The target is a glutaredoxin from Rhodospirillales.

Target sequence: MKVEIYTKETCMFCHKAKAWFAEHNIPYEEKDVGTTAAFSAMQERVPGAKTVPQILIDGHVIGGWDNLSAYAEPILKKLRTAYPA

Starting nanobody, numbered sequentially along the chain: EVQLVESGGGLVQAGGSLRLSCAASGSISNYINVGWYRQAPGKQRVVVASIDSFGNTRYSNSVKGRFTISRDNAKNTVYLQMNSLKPEDTAVYYCWLNDPNLEYYWGQGTQVTVSS

Folding the sequences together gives this model.
């Protein structure tokens, strides 16, 4: 089960999302979008995305921090099938 | 399990409009994103538009400004308003949603044909 997070260095909600995964001991791959090419690569994965973070789990688009936090309990339950507490 | 039924497709002249509807058998408020993708003959499926539970919308560049996605959680229905239609918009349109259990659900599709 693969967690990917598109981020920028100065992004508060990116830090919140990363902290949430780290707090729960869930590994994640961080993808910085500081270049035009990297931002375009994010938009190919998440068509129409204009902001960070963008969180994907096994290629499923979760969205940003607000989406992750709104569905945190069922998402964590699913993640625990691959990453036991 | 949710079942999705698309409707509103048909034949329309270029420049015309159509409104697609997607009726879900269960509550769509439980799903992270809902949206539409399309598949033209001999081509890969492409995401057209999506809307999340907070009402944030995303559009592909090819439809931005012409298509509008909306959701009515009380009716468990997702809409795609398609304006200024072009022959390039000809495809089977599928409603989809994803859930926090990392599952995608798709309908059977509705054909949209735009004549020149």
């Amino acid at each position: 089960m693969k967690v990917e997070i598109y981020t920028k260095e100065t992004c508060m909600f990116c830090h919140k999302a990363k902290a949430w995964f780290a707090e729960h001991n869930i590994p994640y791959e961080e993808k910085d979008v500081g270049t035009t090419a990297a931002f375009s690569a994010m938009q190919e994965r998440v068509p129409g995305a204009k902001t960070v973070p963008q969180i994907l789990i096994d290629g499923h688009v979760i969205g940003g921090w607000d989406n992750l936090s709104a569905y945190a309990e069922p998402i964590l339950k699913k993640l625990r099938t691959a990453y036991p507490a | 399990e949710v079942q999705l039924v698309e409707s509103g497709g048909g034949l329309v002249q270029a420049g015309g409009s159509l409104r697609l509807s997607c009726a879900a058998s269960g509550s769509i408020s439980n799903y992270i994103n809902v949206g539409w993708y399309r598949q033209a003959p001999g081509k890969q499926r492409v995401v057209v538009a999506s809307i999340d539970s907070f009402g944030n919308t995303r559009y592909s560049n090819s439809v931005k400004g012409r298509f509008t996605i909306s959701r009515d959680n009380a009716k468990n229905t997702v809409y795609l308003q398609m304006n200024s239609l072009k022959p390039e918009d000809t495809a089977v349109y599928y409603c989809w949603l994803n859930d926090p259990n990392l599952e995608y659900y798709w309908g059977q599709g509705t054909q949209v044909t735009v004549s020149s």

All structures and outcomes here are computed predictions, and real binding may differ.

Step 1. With Y31→K and L102→Q introduced, the binder's predicted affinity for the target falls sharply. Beforehand, Y31 in CDR1 hydrogen-bonds through its backbone to target Y71. L102 in CDR3 lies against target M1, I57, H60 and K78, with a backbone hydrogen bond to H60. Polar glutamine may suit that partly greasy patch poorly, but the variant has no reliable pose to inspect.

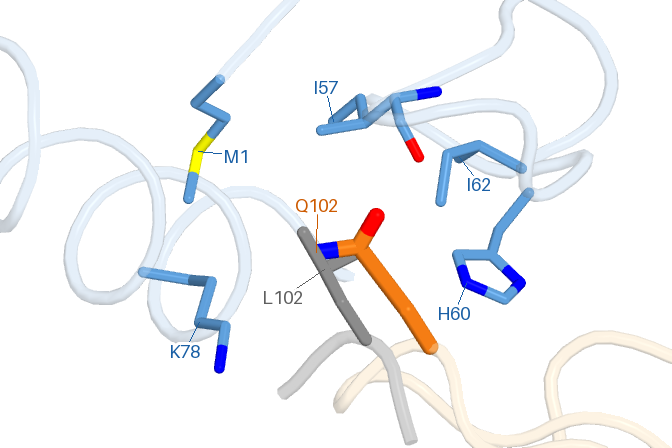
L102→Q beside target M1, I57, H60 and K78, with the old side chain gray, the new one orange and target residues blue. In every panel, a dashed line is a polar contact in that particular model; only those that persist from model to model count as bonds in the text.

Step 2. Relative to the running best, R58→S, N98→Y, L102→V and Y104→G make the modelled interaction much weaker. Originally, R58 in CDR2 rests on target G48, N98 in CDR3 hydrogen-bonds to the backbone of target V61, and L102 and Y104 flank target H60. Shorter side chains could give up packing and tyrosine could crowd position 98, but the model cannot place this binder with confidence.

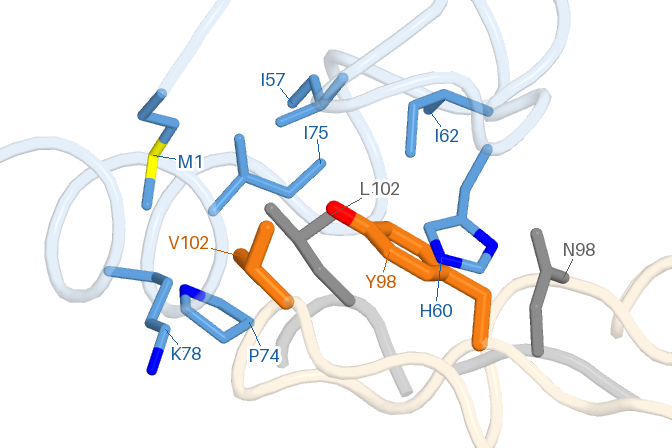
L102→V and N98→Y near target I57, H60, I62 and K78.

Step 3. V34→M — predicted call: no real difference. Neither side chain at this CDR1 position keeps a steady contact with the target, which fits the outcome. The starting design remains the running best.

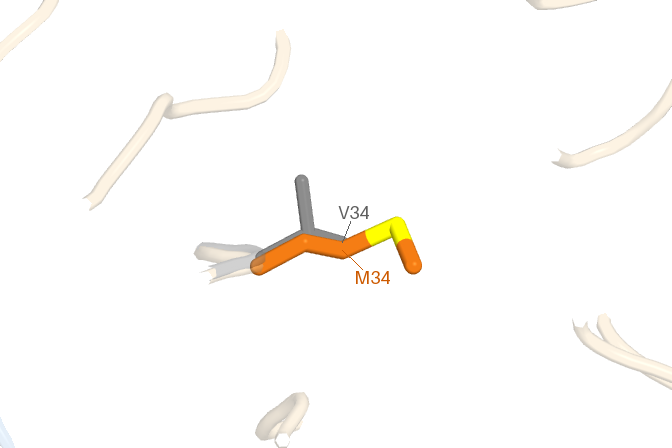
V34→M, with no target residue close enough to draw.

Step 4. Within the binder, N30→K, D99→S, N101→L and Y104→K increase predicted affinity. In CDR3, N101 only grazes target P74 and K78, whereas leucine settles against P74, a plausible nonpolar match for the proline ring. K104 keeps the tyrosine's contact with target H60, position 30 still only brushes target Y71, and position 99 has no steady partner. Binder S53 gains packing on target Y71, while binder F54 loses it on target N67. No single edit can take the credit, and all four carry forward.

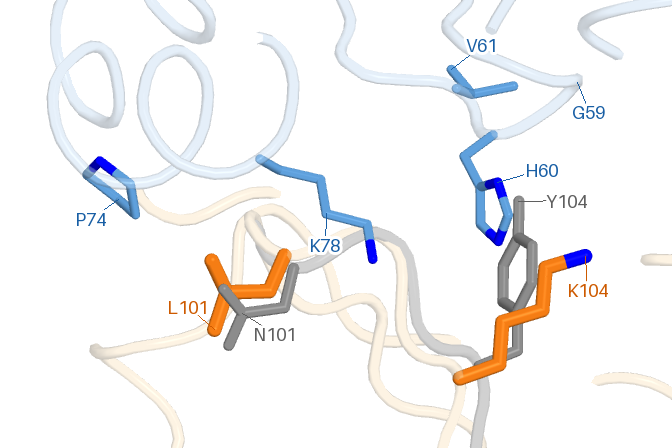
Y104→K and N101→L near target H60, P74 and K78.

Step 5. With I32→M introduced, predicted affinity drops steeply. Both side chains at this CDR1 position lie against target I62 and Y71. Binder F54 regains target N67, but binder S29 loses its backbone hydrogen bond to target Y71, and binder R58 leaves target V46. Flexible, unbranched methionine may brace the loop less well than isoleucine.

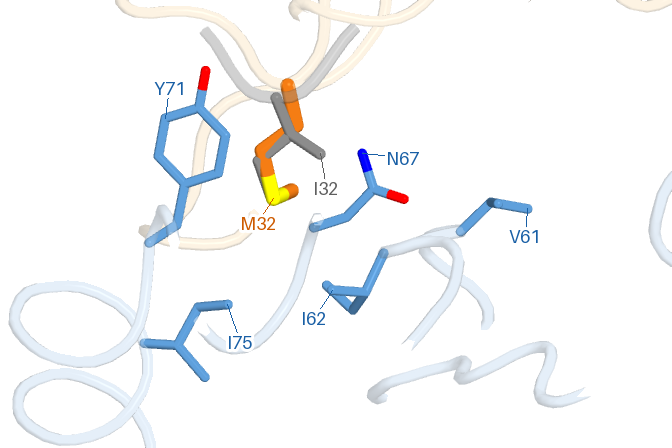
I32→M among target I62, Y71 and I75.

Step 6. Relative to the running best, S53→N and P100→L make the predicted interaction far weaker. S53 in CDR2 both hydrogen-bonds to and presses on target Y71, and P100 in CDR3 sits against target Y71 and P74. Larger residues may not fit here, and removing proline could loosen the loop, though no dependable pose emerges to check either idea.

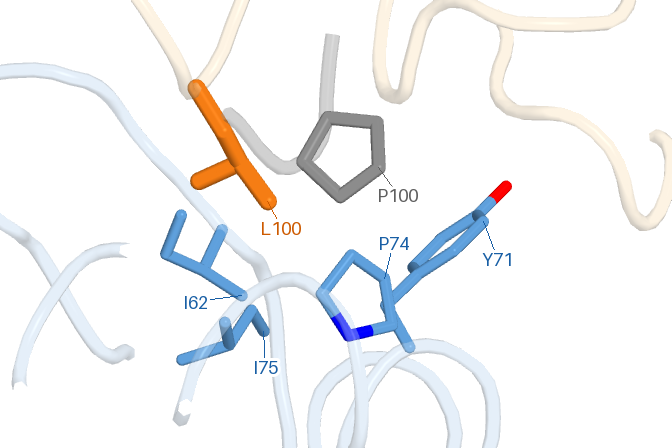
P100→L beside target Y71 and P74.

Step 7. I32→V — predicted call: much worse. Valine still reaches target I62 and Y71, yet binder R58 loses target V46 and binder K104 loses target H60. With both a smaller residue and an unbranched one faring badly, the site appears to need isoleucine's particular size and shape.

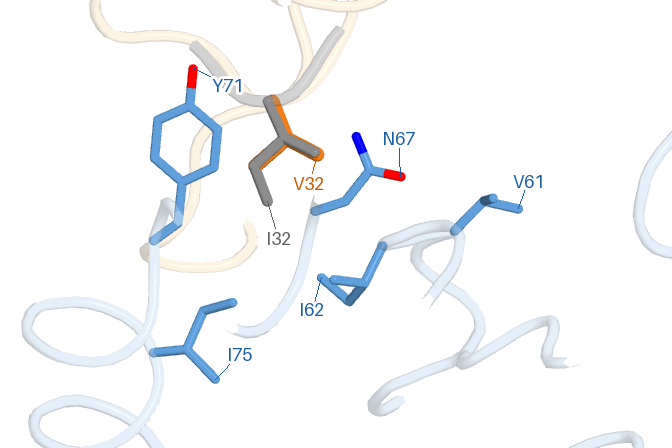
I32→V among target I62, Y71 and I75.

Step 8. Within the binder, the N98→L change raises expected affinity. Asparagine's hydrogen bond to the backbone of target V61 gives way to leucine packing on target H60. Binder I32 gains target I75, and binder F54 regains target N67. Meanwhile, binder L102 stops packing on target M1 and H60, and binder K104 slips from H60. Covering the histidine ring with a nonpolar side chain seems worth more than the lost bond. L98 joins the running best.

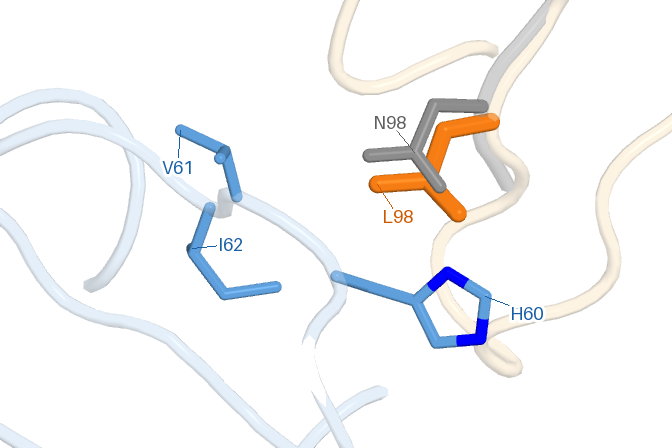
N98→L beside target H60, V61 and I62.

Step 9. With L98→E introduced, modelled affinity falls. Glutamate keeps the packing on target H60 and adds a hydrogen bond to it. Binder L102 trades its backbone bond to H60 for packing, binder I32 loses target I75, and binder R58 shifts from target G48 to P47. The new bond probably does not repay the cost of partly burying a charge.

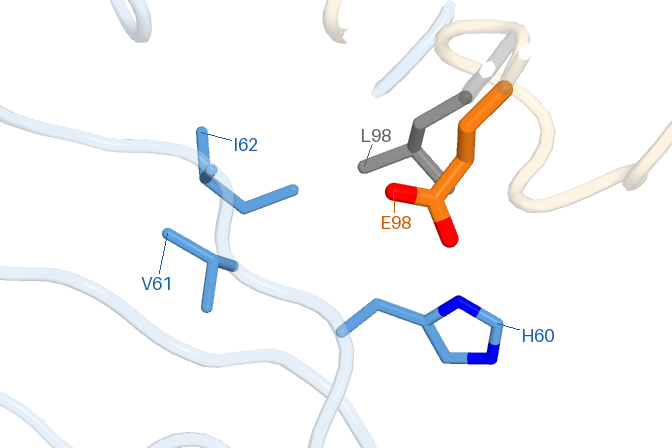
L98→E beside target H60, V61 and I62.

Step 10. Relative to the running best, F54→Y and L102→F greatly weaken the predicted interaction. F54 in CDR2 lies on target helix residues D66, N67 and A70; tyrosine adds a hydrogen bond to the D66 backbone but loses N67. F102 extends beyond target I57 and K78 to pack on H60, I62 and I75, but lacks leucine's backbone bond to H60. Binder R58 also leaves target G48. The added bulk may unseat the binder despite the wider contact.

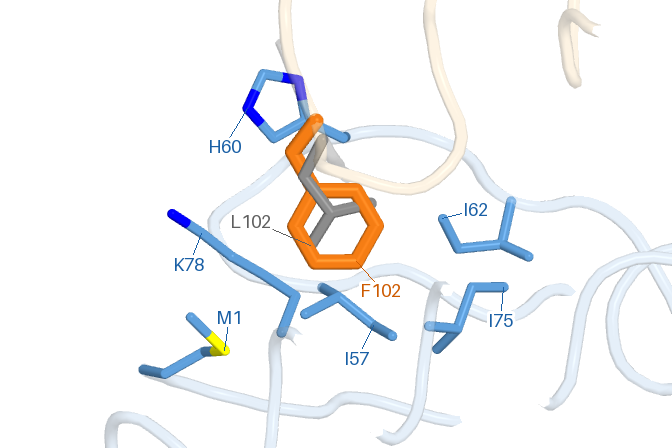
L102→F among target I57, H60, I62, I75 and K78.

Step 11. K30→D, R58→N, L101→N and K104→S — predicted call: worse. R58 rests on target loop residues V46 and G48, whereas asparagine only skims P47, G48 and A49. N101 gives up leucine's packing on target P74, and binder S53 no longer packs on target Y71. Positions 30 and 104 remain marginal contacts. Lost packing is a likely cause, though it cannot be pinned on one edit.

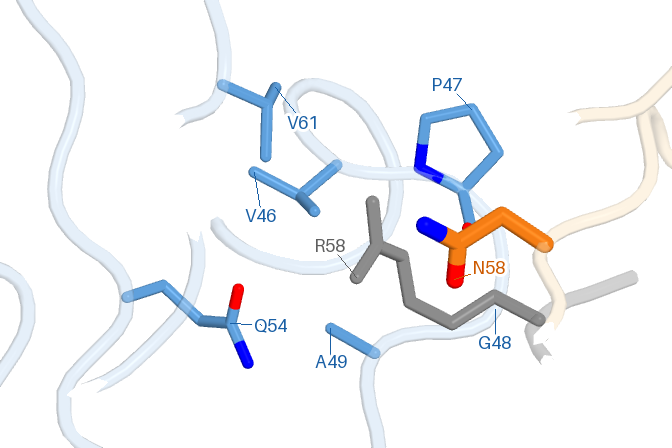
R58→N beside target V46, P47, G48 and A49.

Step 12. Within the binder, R58→N, S99→D, L101→N and K104→S sharply decrease predicted affinity. The packing losses of step 11 recur, and binder I32 also loses target I75. Neither serine nor aspartate at position 99 steadily touches the target, so any effect there is presumably indirect, perhaps through the shape of CDR3.

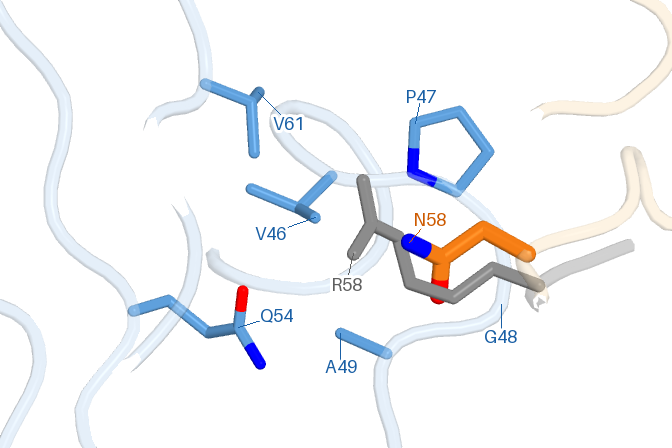
R58→N near target loop residues V46 to A49.

Step 13. With Y31→H and D52→Y introduced, expected affinity falls a long way. H31 keeps the backbone bond to target Y71. In CDR2, D52's hydrogen bond to target N67 is replaced by tyrosine packing on target V61 and I62. Binder S53 loses its bond to target Y71, binder F54 its packing on target N67, and binder L102 its backbone bond to target H60. A large ring at position 52 may pry these contacts apart, though the edits are not tested separately.

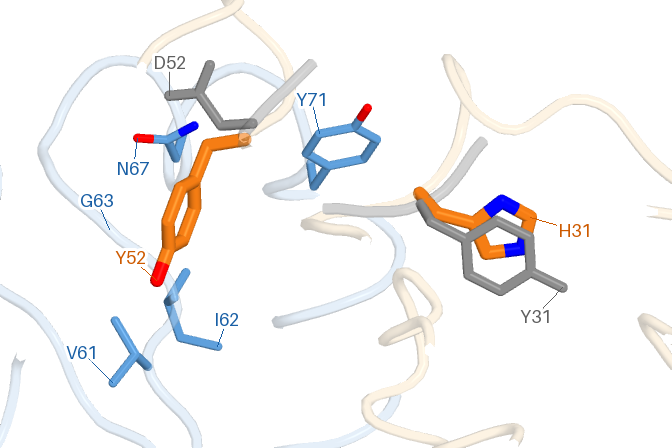
D52→Y and Y31→H near target V61, I62, N67 and Y71.

Step 14. Relative to the running best, I32→L, Y59→F, L98→I and P100→V make the computed interaction much weaker, with no trustworthy pose. Beforehand, I32 and P100 together cover target I62, Y71, P74 and I75, L98 lies on target H60, and Y59 in CDR2 only brushes target P47 and G48. These edits all preserve nonpolar character, suggesting that shape matters too.

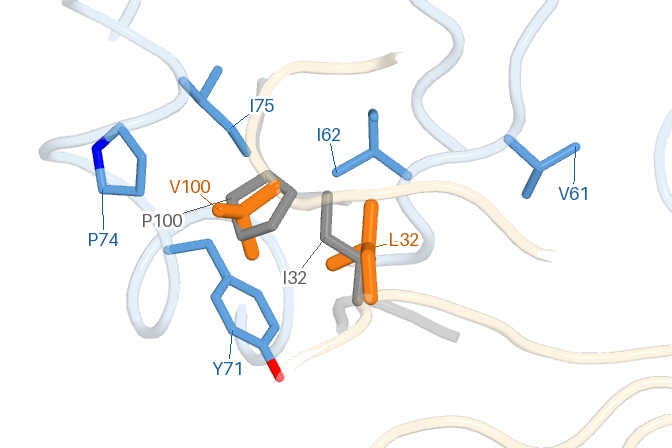
I32→L and P100→V near target I62, Y71, P74 and I75.

Step 15. R58→N, L98→M, P100→A and K104→N — predicted call: far worse. M98 still lies on target H60, A100 still meets target Y71 and P74, and position 104 remains a glancing contact. N58 gives up packing on target V46 and G48, and binder L102 loses its backbone bond to target H60. A more flexible CDR3 without its proline may contribute.

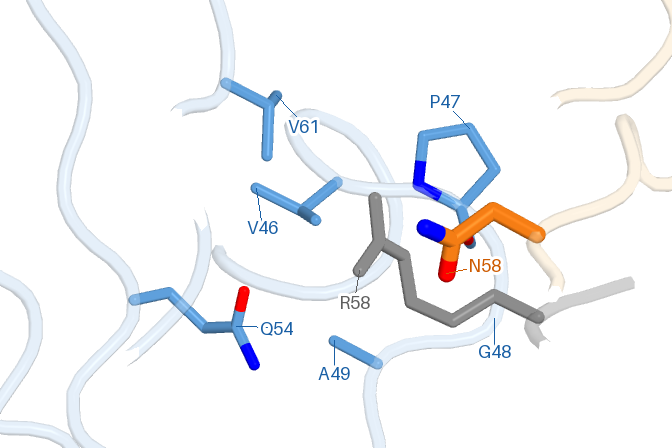
R58→N beside target V46, P47 and G48.

Step 16. Within the binder, V34→M and R58→L increase predicted affinity. M34 has no steady target contact, and L58 only skims target V46 to A49, where arginine packs on V46 and G48. Binder K104 regains target H60, while binder I32 loses target I62. These contacts do not explain the gain. The neutral step 3 hints that R58→L is responsible, but that step uses a different background. Both edits carry forward.

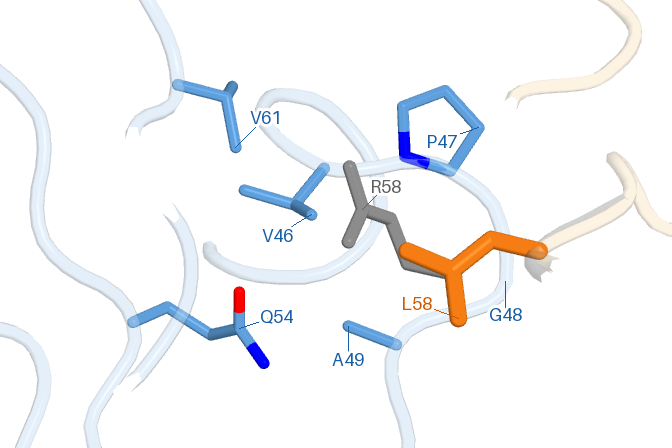
R58→L beside target V46, P47, G48 and A49.

Step 17. With F54→R, Y59→I, L98→T and L102→Y introduced, predicted affinity falls heavily. The edits replace F54 on target D66, N67 and A70, L98 on target H60, L102 on target I57 and K78, and the peripheral Y59. Making these packing positions more polar is a plausible cause, but the resulting pose is too uncertain to read.

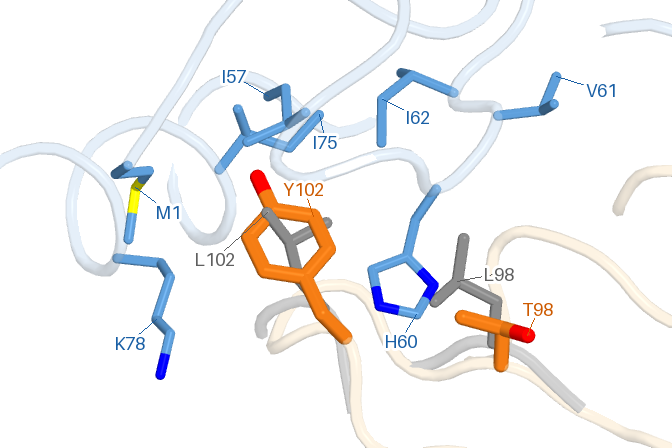
L102→Y and L98→T near target I57, H60, V61 and K78.

Step 18. Relative to the running best, D52→S, F54→G, L101→I and L102→W make the modelled interaction far weaker. S52 and G54 only graze target N67, giving up a hydrogen bond and the packing along that helix. I101 moves from target P74 to K78. W102 spreads over target M1, I57, H60, K78 and L79 without the backbone bond to H60. Binder S29 regains its bond to target Y71, and binder I32 trades target I75 for N67. Binder N33 loses its bond to the target V61 backbone, and binder K104 leaves target H60. The larger ring apparently cannot offset these losses.

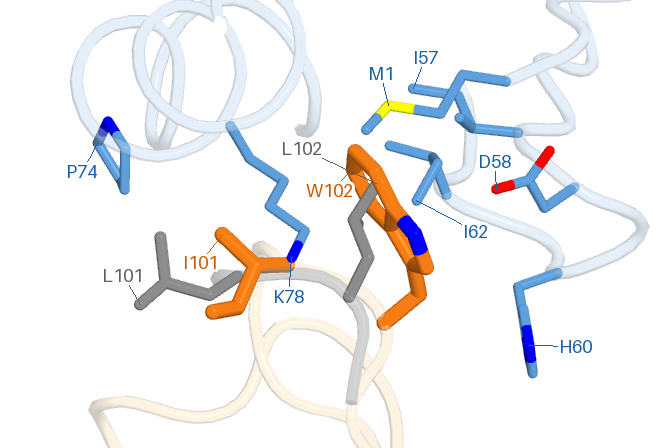
L102→W and L101→I near target M1, I57, H60, P74 and K78.

Step 19. K104→H — predicted call: much worse. Histidine lies on target H60 just as lysine does, but binder N33 in CDR1 loses its hydrogen bond to the target V61 backbone. That loss may matter, though the local contacts do not explain the size of the drop.

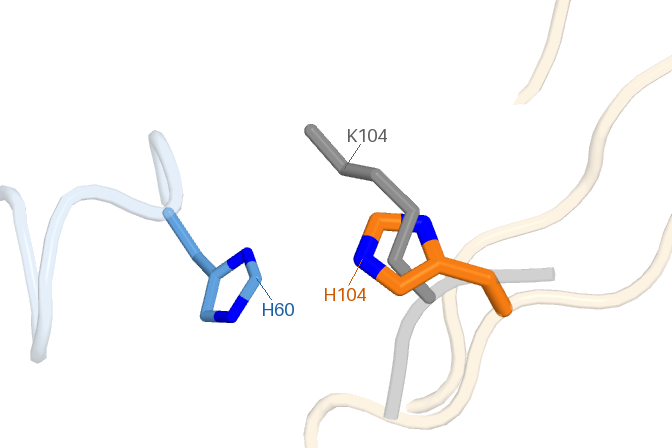
K104→H beside target H60.

The best design overall comes from step 16 and is predicted to bind far better than the start, with a confidently modelled interface. It carries N30→K, V34→M, R58→L, N98→L, D99→S, N101→L and Y104→K.

Best sequence: EVQLVESGGGLVQAGGSLRLSCAASGSISKYINMGWYRQAPGKQRVVVASIDSFGNTLYSNSVKGRFTISRDNAKNTVYLQMNSLKPEDTAVYYCWLLSPLLEKYWGQGTQVTVSS

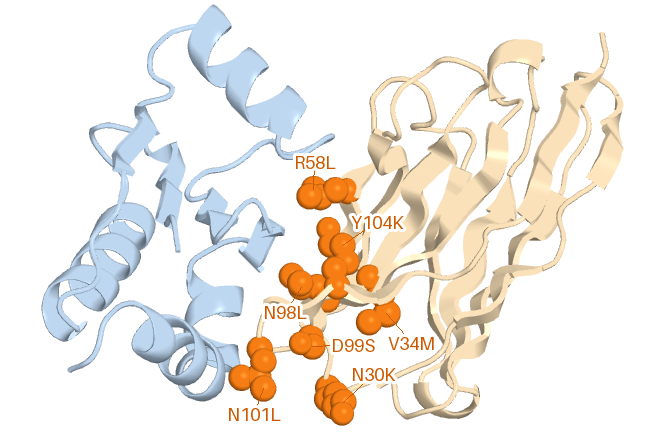
The whole final complex, with the target pale blue, the binder pale orange and side chains that differ from the start as orange spheres.

The predictions favor a binder that fits closely against the target's Y71, P74 and I75 and the strand around H60. On the helical side, they favor isoleucine at binder position 32, alongside P100 and L101 over target P74 and F54 on target D66, N67 and A70. On the strand side, they favor leucine at 98 against target H60, lysine over histidine at 104, and L102 against target I57 and K78. The best design also keeps hydrogen bonds from binder N33 to the target V61 backbone, D52 to target N67, S53 and the Y31 backbone to target Y71, and the L102 backbone to target H60. Leucine suits binder position 58 in that design without firm packing. Binder K64 sits near the like-charged target K50, an untested possible liability.

The predictions disfavor methionine or valine at 32, glutamate at 98 and histidine at 104. Less certainly, since these edits come in groups, they disfavor aromatic residues at 52 or 102, asparagine at 58 or 101, and replacing F54 or P100. Extra contacts that come at the expense of the existing hydrogen bonds to target H60 and Y71 do not improve predicted binding.